# Recognition of a metal-sensitive transcriptional regulator by a minibinder

Target, a metal-sensitive transcriptional regulator from Chloroflexota (possibly a single domain of it): MGYITMINGIREEYTMTDQKHIEIEQVEHADRCEYNKKTLHRIHRIQGQLASLERMIAADEGTCEERVIRARAIEKAMTSLITHVVECYLMNTARLEMEKDPEKATREIARIFDLLNH

Starting binder, 94 residues: DDRRDRRDRRGDRRDSLTHKLKRLLLRFLMPLVEFLMRRPEADDEDKKEVREIKEMIKEVSKKNSDDLKDDLKDLLEKLARIYQRLRERKKRRR

Co-folded model of the target and the binder:
């Protein structure tokens, strides 16, 4: 995976004869990497929130109300994570699949909606 | 599945999730419209149909409706039919 970070620019220019397929893959990979970084950030935030709640309970600290407030914040963070995962699928995968096989893509999108709506 | 059962018991969460679904789908449908409008294989009747679907998307976005799934599924299917038509037309290029 060194190609996007750094090979000497001169060498990449000399190897650009099949550039269309490489550029498309690199753009798609970069978009997935960006969404994955944001997803991991949300996961890391949830992990921190869980660790904080765990410390509170282990130390016998916090009222029931305080513990519930923290648990609800974690619930909201999880909902945000789910929404982000679906957004990533729609914007990066489903859009391209509509070009390739619209009927299949439509079925897959409908299935995701069934998961979210129930 | 126990997760589904918990979601069914939270009516206000269904409203919030429905709102998020609406926003996600609307954000997803408009790039599809833009893509179809740019296709060289799309004739004037295709583009008219795409513009009509765009207006339907705008009208659905104004609804505060509990049957959002059916409206958005219908719009997605309409777009998919145009995608299929243009894909077939492209295969017939000489």
């Amino acid at each position: 995976m060194g190609y996007i970070t750094m090979i000497n620019g001169i060498r990449e220019e000399y190897t650009m004869t099949d550039q269309k397929h490489i550029e498309i893959e690199q753009v798609e990979h970069a978009d997935r990497c960006e969404y994955n970084k944001k997803t991991l950030h949300r996961i890391h935030r949830i992990q921190g929130q869980l660790a904080s709640l765990e410390r509170m309970i282990a130390a016998d600290e916090g009222t029931c109300e305080e513990r519930v407030i923290r648990a609800r914040a974690i619930e909201k963070a999880m909902t945000s994570l789910i929404t982000h995962v679906v957004e990533c699928y729609l914007m990066n995968t489903a859009r391209l699949e509509m070009e390739k096989d619209p009927e299949k893509a439509t079925r897959e999108i409908a299935r995701i909606f069934d998961l979210l709506n129930h | 599945d126990d997760r589904r059962d918990r979601r069914d018991r939270r009516g206000d969460r269904r409203d919030s999730l429905t709102h998020k679904l609406k926003r996600l789908l609307l954000r997803f449908l408009m790039p599809l419209v833009e893509f179809l409008m740019r296709r060289p294989e799309a004739d004037d009747e295709d583009k008219k149909e795409v513009r009509e679907i765009k207006e339907m998307i705008k009208e659905v976005s104004k609804k505060n409706s509990d049957d959002l799934k059916d409206d958005l599924k219908d719009l997605l299917e309409k777009l998919a039919r145009i995608y299929q038509r243009l894909r077939e037309r492209k295969k017939r290029r000489r």

The site is largely helical. The target presents nonpolar side chains, including V86, L90, M98, I109, F113 and L116, among charged ones such as R72, E87 and D114. The binder meets this surface mainly with its second and fourth helices. All structures and binding outcomes here are computed predictions, and none has been measured.

## 1. L25M

L25M is predicted to improve binding and is carried forward as the running best. Leucine and methionine at this position in binder helix 2 both lie against target F113, while binder K20 and L24 lose their packing on target T79 and T83, respectively. An unbranched side chain may fit the ring more comfortably, but the contacts do not explain the gain.

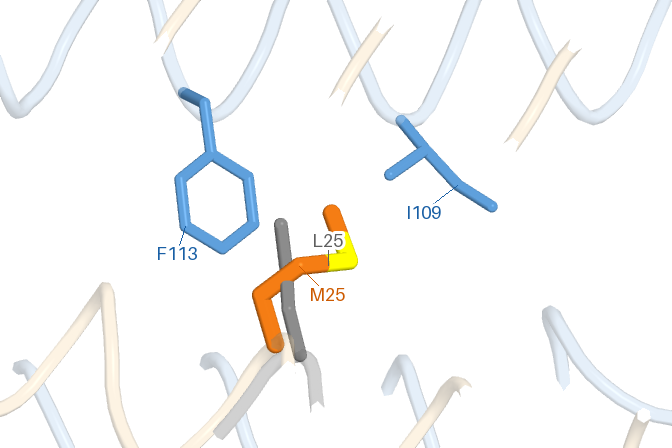
L25M beside target I109 and F113, with the old side chain gray, the new one orange and target residues blue. In every panel, a dashed line is a polar contact in that particular model; the text goes by what most predictions agree on, which may be fewer bonds.

## 2. R9T + G11D + L17F + R27F

This variant is expected to reduce affinity sharply, and no reliable complex emerges. Binder R9 and G11, in helix 1, have no stable target contacts to lose. The likelier causes lie in helix 2, where phenylalanine both enlarges L17 against target T79 and removes the charge that pairs R27 with target E87.

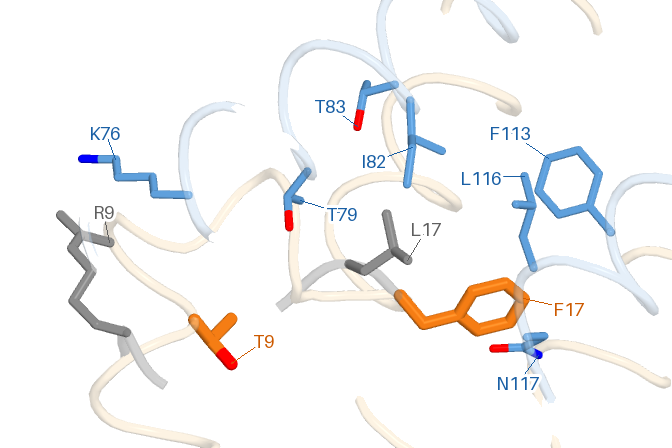
L17F and R9T overlaid on the earlier pose, near target T79, I82, F113 and L116.

## 3. F28H

With F28H, the modelled interaction gets much weaker, and the binder's placement becomes uncertain. Binder F28 reaches from helix 2 to target L90, A94, R95 and I109. Histidine keeps a flat ring but is smaller and polar, which probably suits this mostly hydrocarbon pocket poorly.

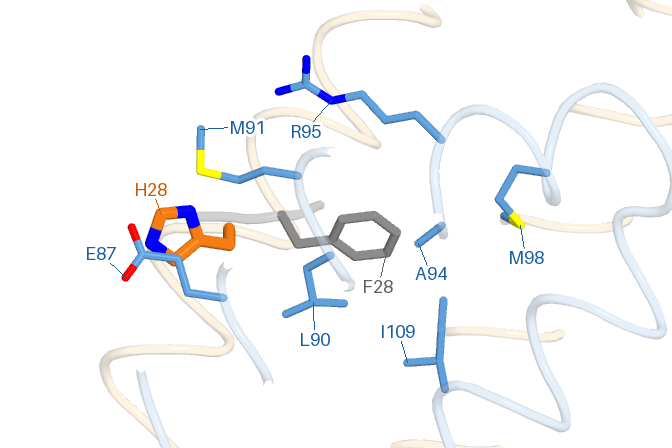
F28H among target L90, A94, R95 and I109.

## 4. L32F + F35Y + A80D + R87N

The combination is far inferior by the score and has no dependable pose. In the running best, binder L32 and F35 rest on target M98 and E99. On helix 4, A80 grazes target M98, P102 and T106, and R87 hydrogen-bonds to the backbone of target K100. Crowding at 32, a charge in nonpolar surroundings at 80 and shorter reach at 87 are all plausible costs that this variant cannot separate.

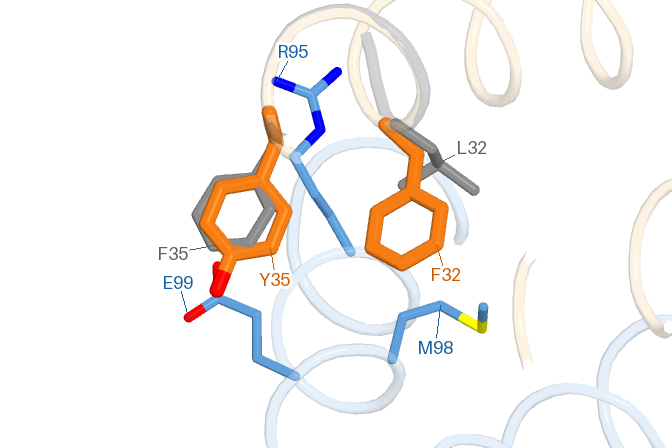
L32F and F35Y overlaid on the earlier pose, beside target R95, M98 and E99.

## 5. R9L + T18I + R27K + R87W

These substitutions are predicted to impair binding severely. Binder position 9 remains without a steady partner, and K27 keeps the salt bridge to target E87 while adding contact with M91. However, I18 lacks the hydroxyl with which T18 bonds to target N117, and W87 only brushes target E99 and K100 in place of arginine's backbone hydrogen bond. The lost hydrogen bonds may account for the decline.

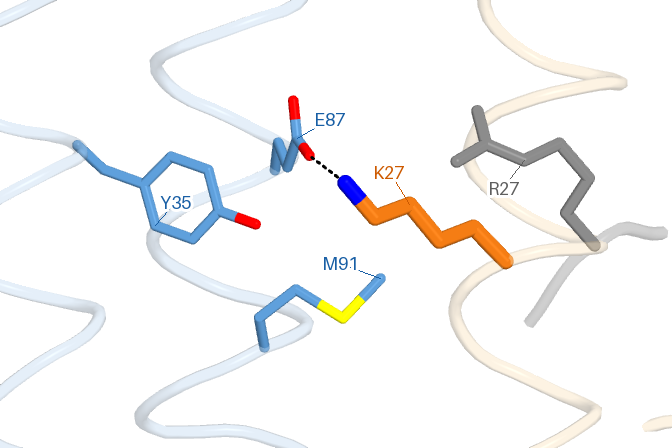
R27K with target Y35, E87 and M91.

## 6. R10G + L17N + K20Q + L76I

A large drop in affinity is expected, with no convincing bound arrangement. Binder R10 has no lasting target contact, and K20 only skims target T79 and T83. L17N puts a polar group against target T79, and L76I moves a branch point in the side chain that meets target M98, T106 and I109. Either could disturb packing, and glycine may also loosen helix 1.

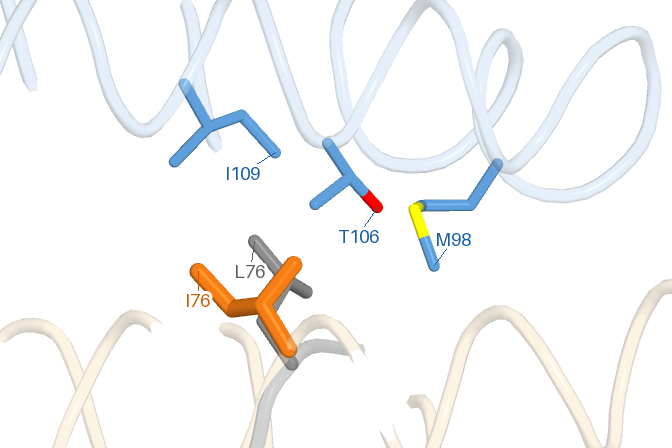
L76I overlaid on the earlier pose, against target M98, T106 and I109.

## 7. F35Y

F35Y alone leaves predicted binding about the same, so the running best keeps phenylalanine. Both rings lie on target E99, although binder P31 loses contact with target R95. This polar part of the site seems to accommodate a hydroxyl, suggesting that the loss in variant 4 depends on its other substitutions.

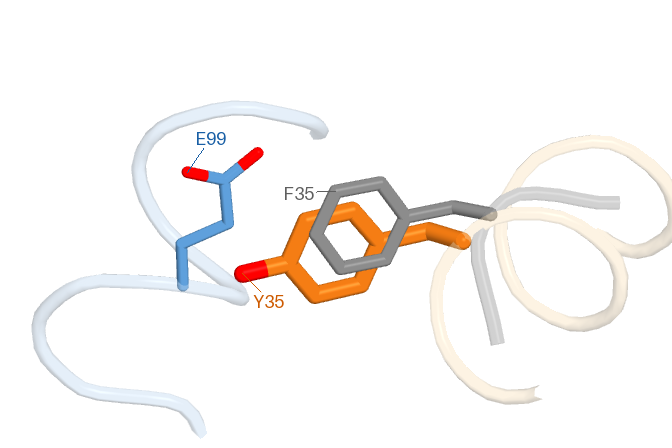
F35Y next to target E99.

## 8. L24Y

The modelled interaction becomes far weaker with L24Y, and the complex is no longer confidently placed. Binder L24 sits against target V86, E87 and L90. Tyrosine is longer, more rigid and polar at its tip, and probably cannot fit where leucine lets the helices pack closely.

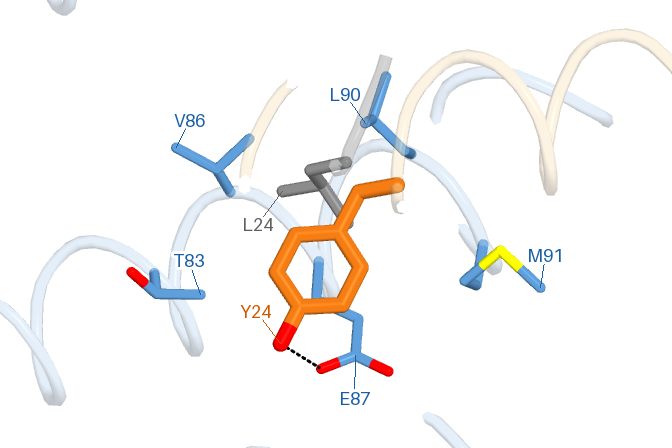
L24Y beside target T83, V86, E87 and L90.

## 9. R9L + L17E + F28M + Y83W

This set ranks far below the running best and yields no trustworthy pose. Binder R9 has no steady contact, but L17E brings charge to the packing against target T79, and Y83W enlarges the ring that meets target M98, E99 and P102. F28M keeps nonpolar character near target L90 and I109 while giving up a flat aromatic face. The individual costs are unresolved.

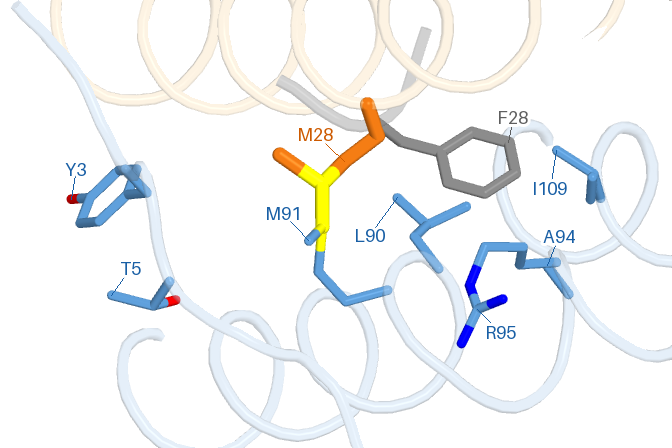
F28M with target L90, A94, R95 and I109.

## 10. F28Q

F28Q is predicted to impair binding greatly, leaving the pose undefined. A flexible amide replaces the binder ring that contacts target L90, A94, R95 and I109. As with histidine, the likely problem is less nonpolar surface together with polar atoms that are costly to bury.

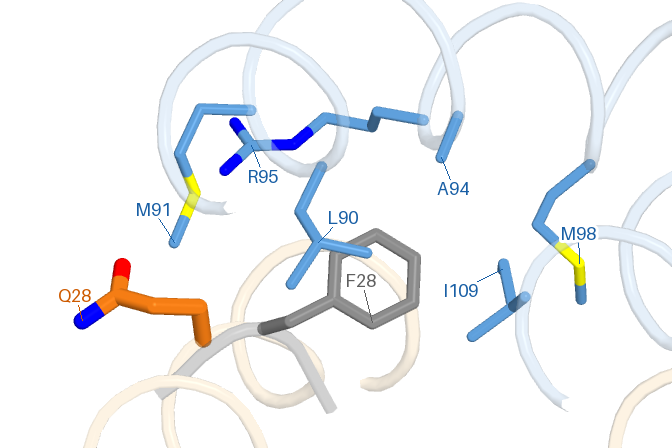
F28Q overlaid on the earlier pose, among target L90, A94, R95 and I109.

## 11. R10G + R13K + L21A + R87E

Affinity is expected to fall steeply, and no credible docking results. Binder R10 has no stable partner, and R13K retains a positive charge where arginine lies near target R72. L21A removes most of the side chain covering target V86, F113 and L116, while glutamate at 87 cannot donate arginine's hydrogen bond to the target K100 backbone. These last two changes are the likeliest causes.

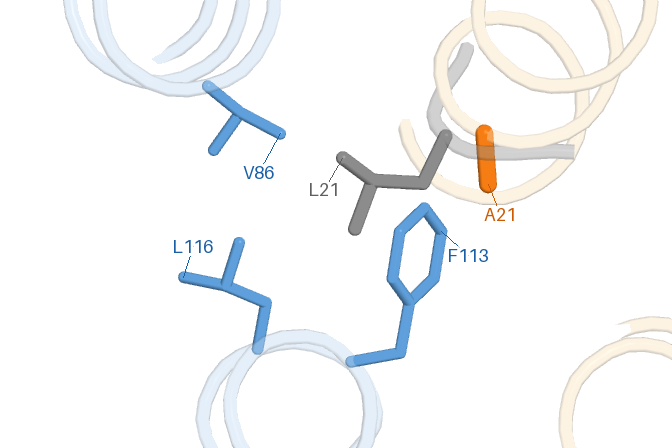
L21A overlaid on the earlier pose, facing target V86, F113 and L116.

## 12. M25F

By the score, M25F is roughly level with the running best, and methionine stays. The new binder ring keeps contact with target F113 and also reaches L90 and I109, while binder P31 loses its packing on target R95. There appears to be room for a larger nonpolar residue, but extra contacts bring no clear benefit.

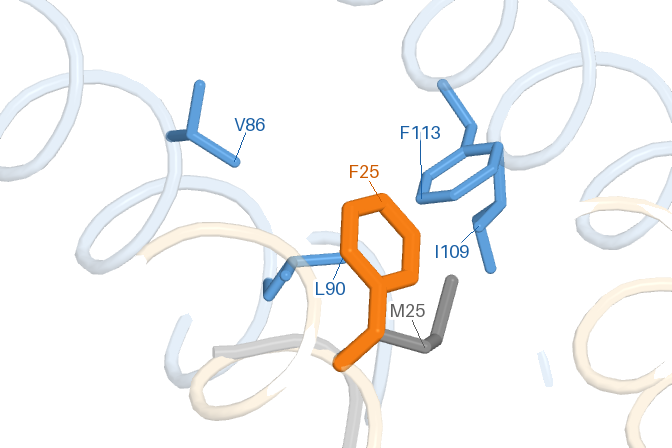
M25F among target V86, L90, I109 and F113.

## 13. R13A + K20N + P31V + K69I

Together these substitutions are expected to enhance affinity, and all are carried into the new running best. Binder A13 removes a positive charge near target R72. N20 packs and hydrogen-bonds with target T83, which lysine scarcely reaches. V31 keeps proline's contact with target R95 and restores a backbone NH that may steady helix 2. I69 gives up a salt bridge to target D114 and only grazes F113 and N117.

Elsewhere, binder L24 trades target L90 for T83, F28 adds M91, and K73 gains A110. Less repulsion and a better seated helix could explain the gain, but no substitution can be credited alone.

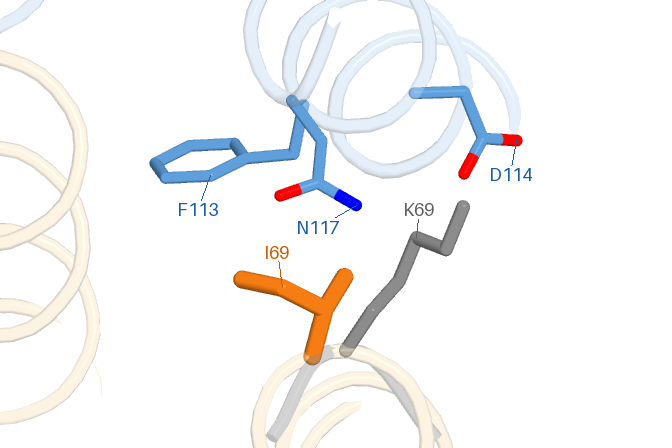
K69I near target F113, D114 and N117.

## 14. L24A + M25Q + F28S + F35H

Here the modelled interaction gets much weaker, and the binder shifts. Binder A24 retains only target E87, and S28 only L90. Q25 keeps target F113 and adds L116 and a hydrogen bond to N117, while H35 touches R95 as well as E99. Other contacts rearrange, and binder N20 loses its bond to target T83. The new interactions apparently cannot make up for the nonpolar bulk removed at 24 and 28.

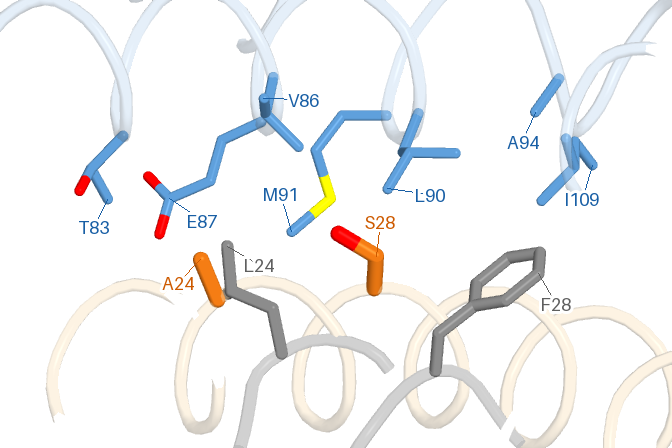
F28S and L24A facing target V86, E87, L90, M91 and I109.

## 15. L24F + F28L + L76M + A80T

The variant is markedly inferior by the score, with no secure binding geometry. Binder position 24 grows against target T83, V86 and E87, while 28 loses its ring beside L90 and I109. On helix 4, L76M reshapes the contact with target M98, T106 and I109, and A80T adds bulk against P102. The changes largely preserve hydrophobicity, so shape probably matters too, though no single cause is isolated.

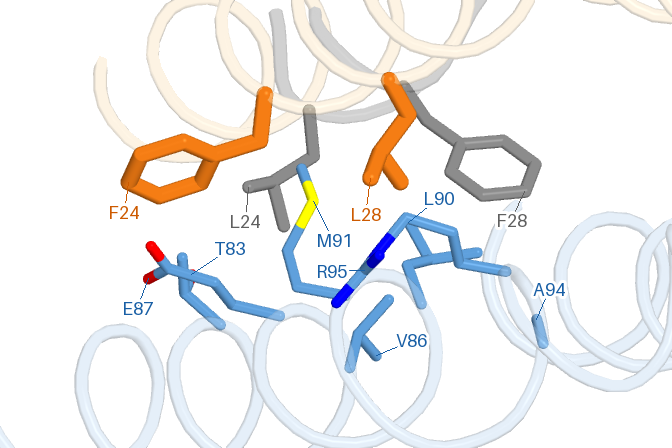
F28L and L24F overlaid on the earlier pose, near target V86, E87, L90 and A94.

## 16. I69A

I69A makes little difference to predicted binding and is not retained. Binder I69 lightly touches target F113 and N117, and alanine still brushes N117. Isoleucine's bulk therefore seems to contribute little to variant 13.

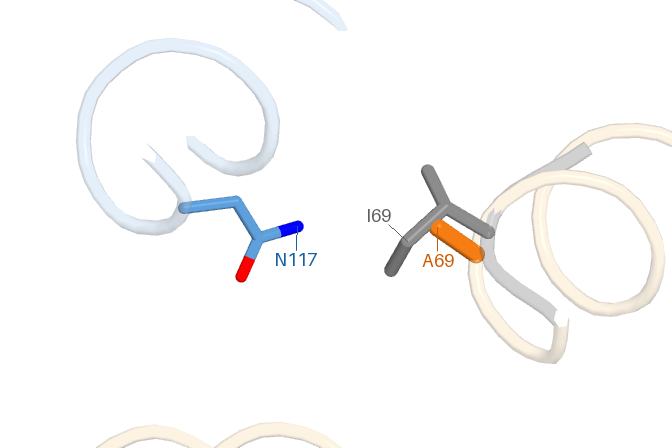
I69A near target N117, with the old binder overlaid on the new pose.

## What the target asks of a binder

The best design is variant 13, which carries R13A + K20N + L25M + P31V + K69I. It is far superior to the start by the score, and its modelled interface is confident.

Final sequence: DDRRDRRDRRGDARDSLTHNLKRLMLRFLMVLVEFLMRRPEADDEDKKEVREIKEMIKEVSKKNSDDLIDDLKDLLEKLARIYQRLRERKKRRR

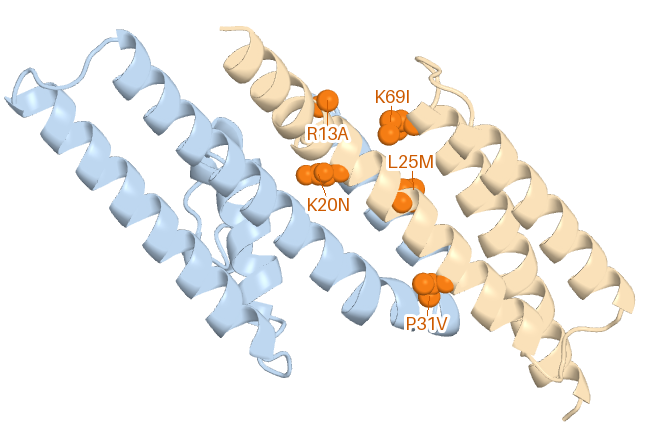
The final complex, with the target pale blue, the binder pale orange and side chains that differ from the start as orange spheres.

The predictions favor a closely fitted nonpolar face on binder helix 2. The clearest preferences are F28, against target L90, M91, A94, R95 and I109, and L24, against T83, V86 and E87. Polar replacements at 28 and tyrosine at 24 are the substitutions most clearly to avoid. Binder position 25 favors methionine or phenylalanine against target F113, and 35 accepts phenylalanine or tyrosine against E99.

Binder L17, L21 and L32 extend this face across target T79, I82, V86, F113, L116 and M98. From helix 4, L76, A80 and Y83 cover the region around target M98, P102 and I109. These residues change only in combinations, so the case for preserving their size and character is less direct.

Around the core, the favored design has matched polar partners. Binder N20 hydrogen-bonds to target T83 and R87 to the K100 backbone, while R27 and K73 form salt bridges with target E87 and D114. It also drops the positive charge facing target R72 and the proline at binder position 31, although those changes are assessed only as part of a group. Overall, the predictions favor keeping the core's shape and matching its polar rim over simply adding bulk.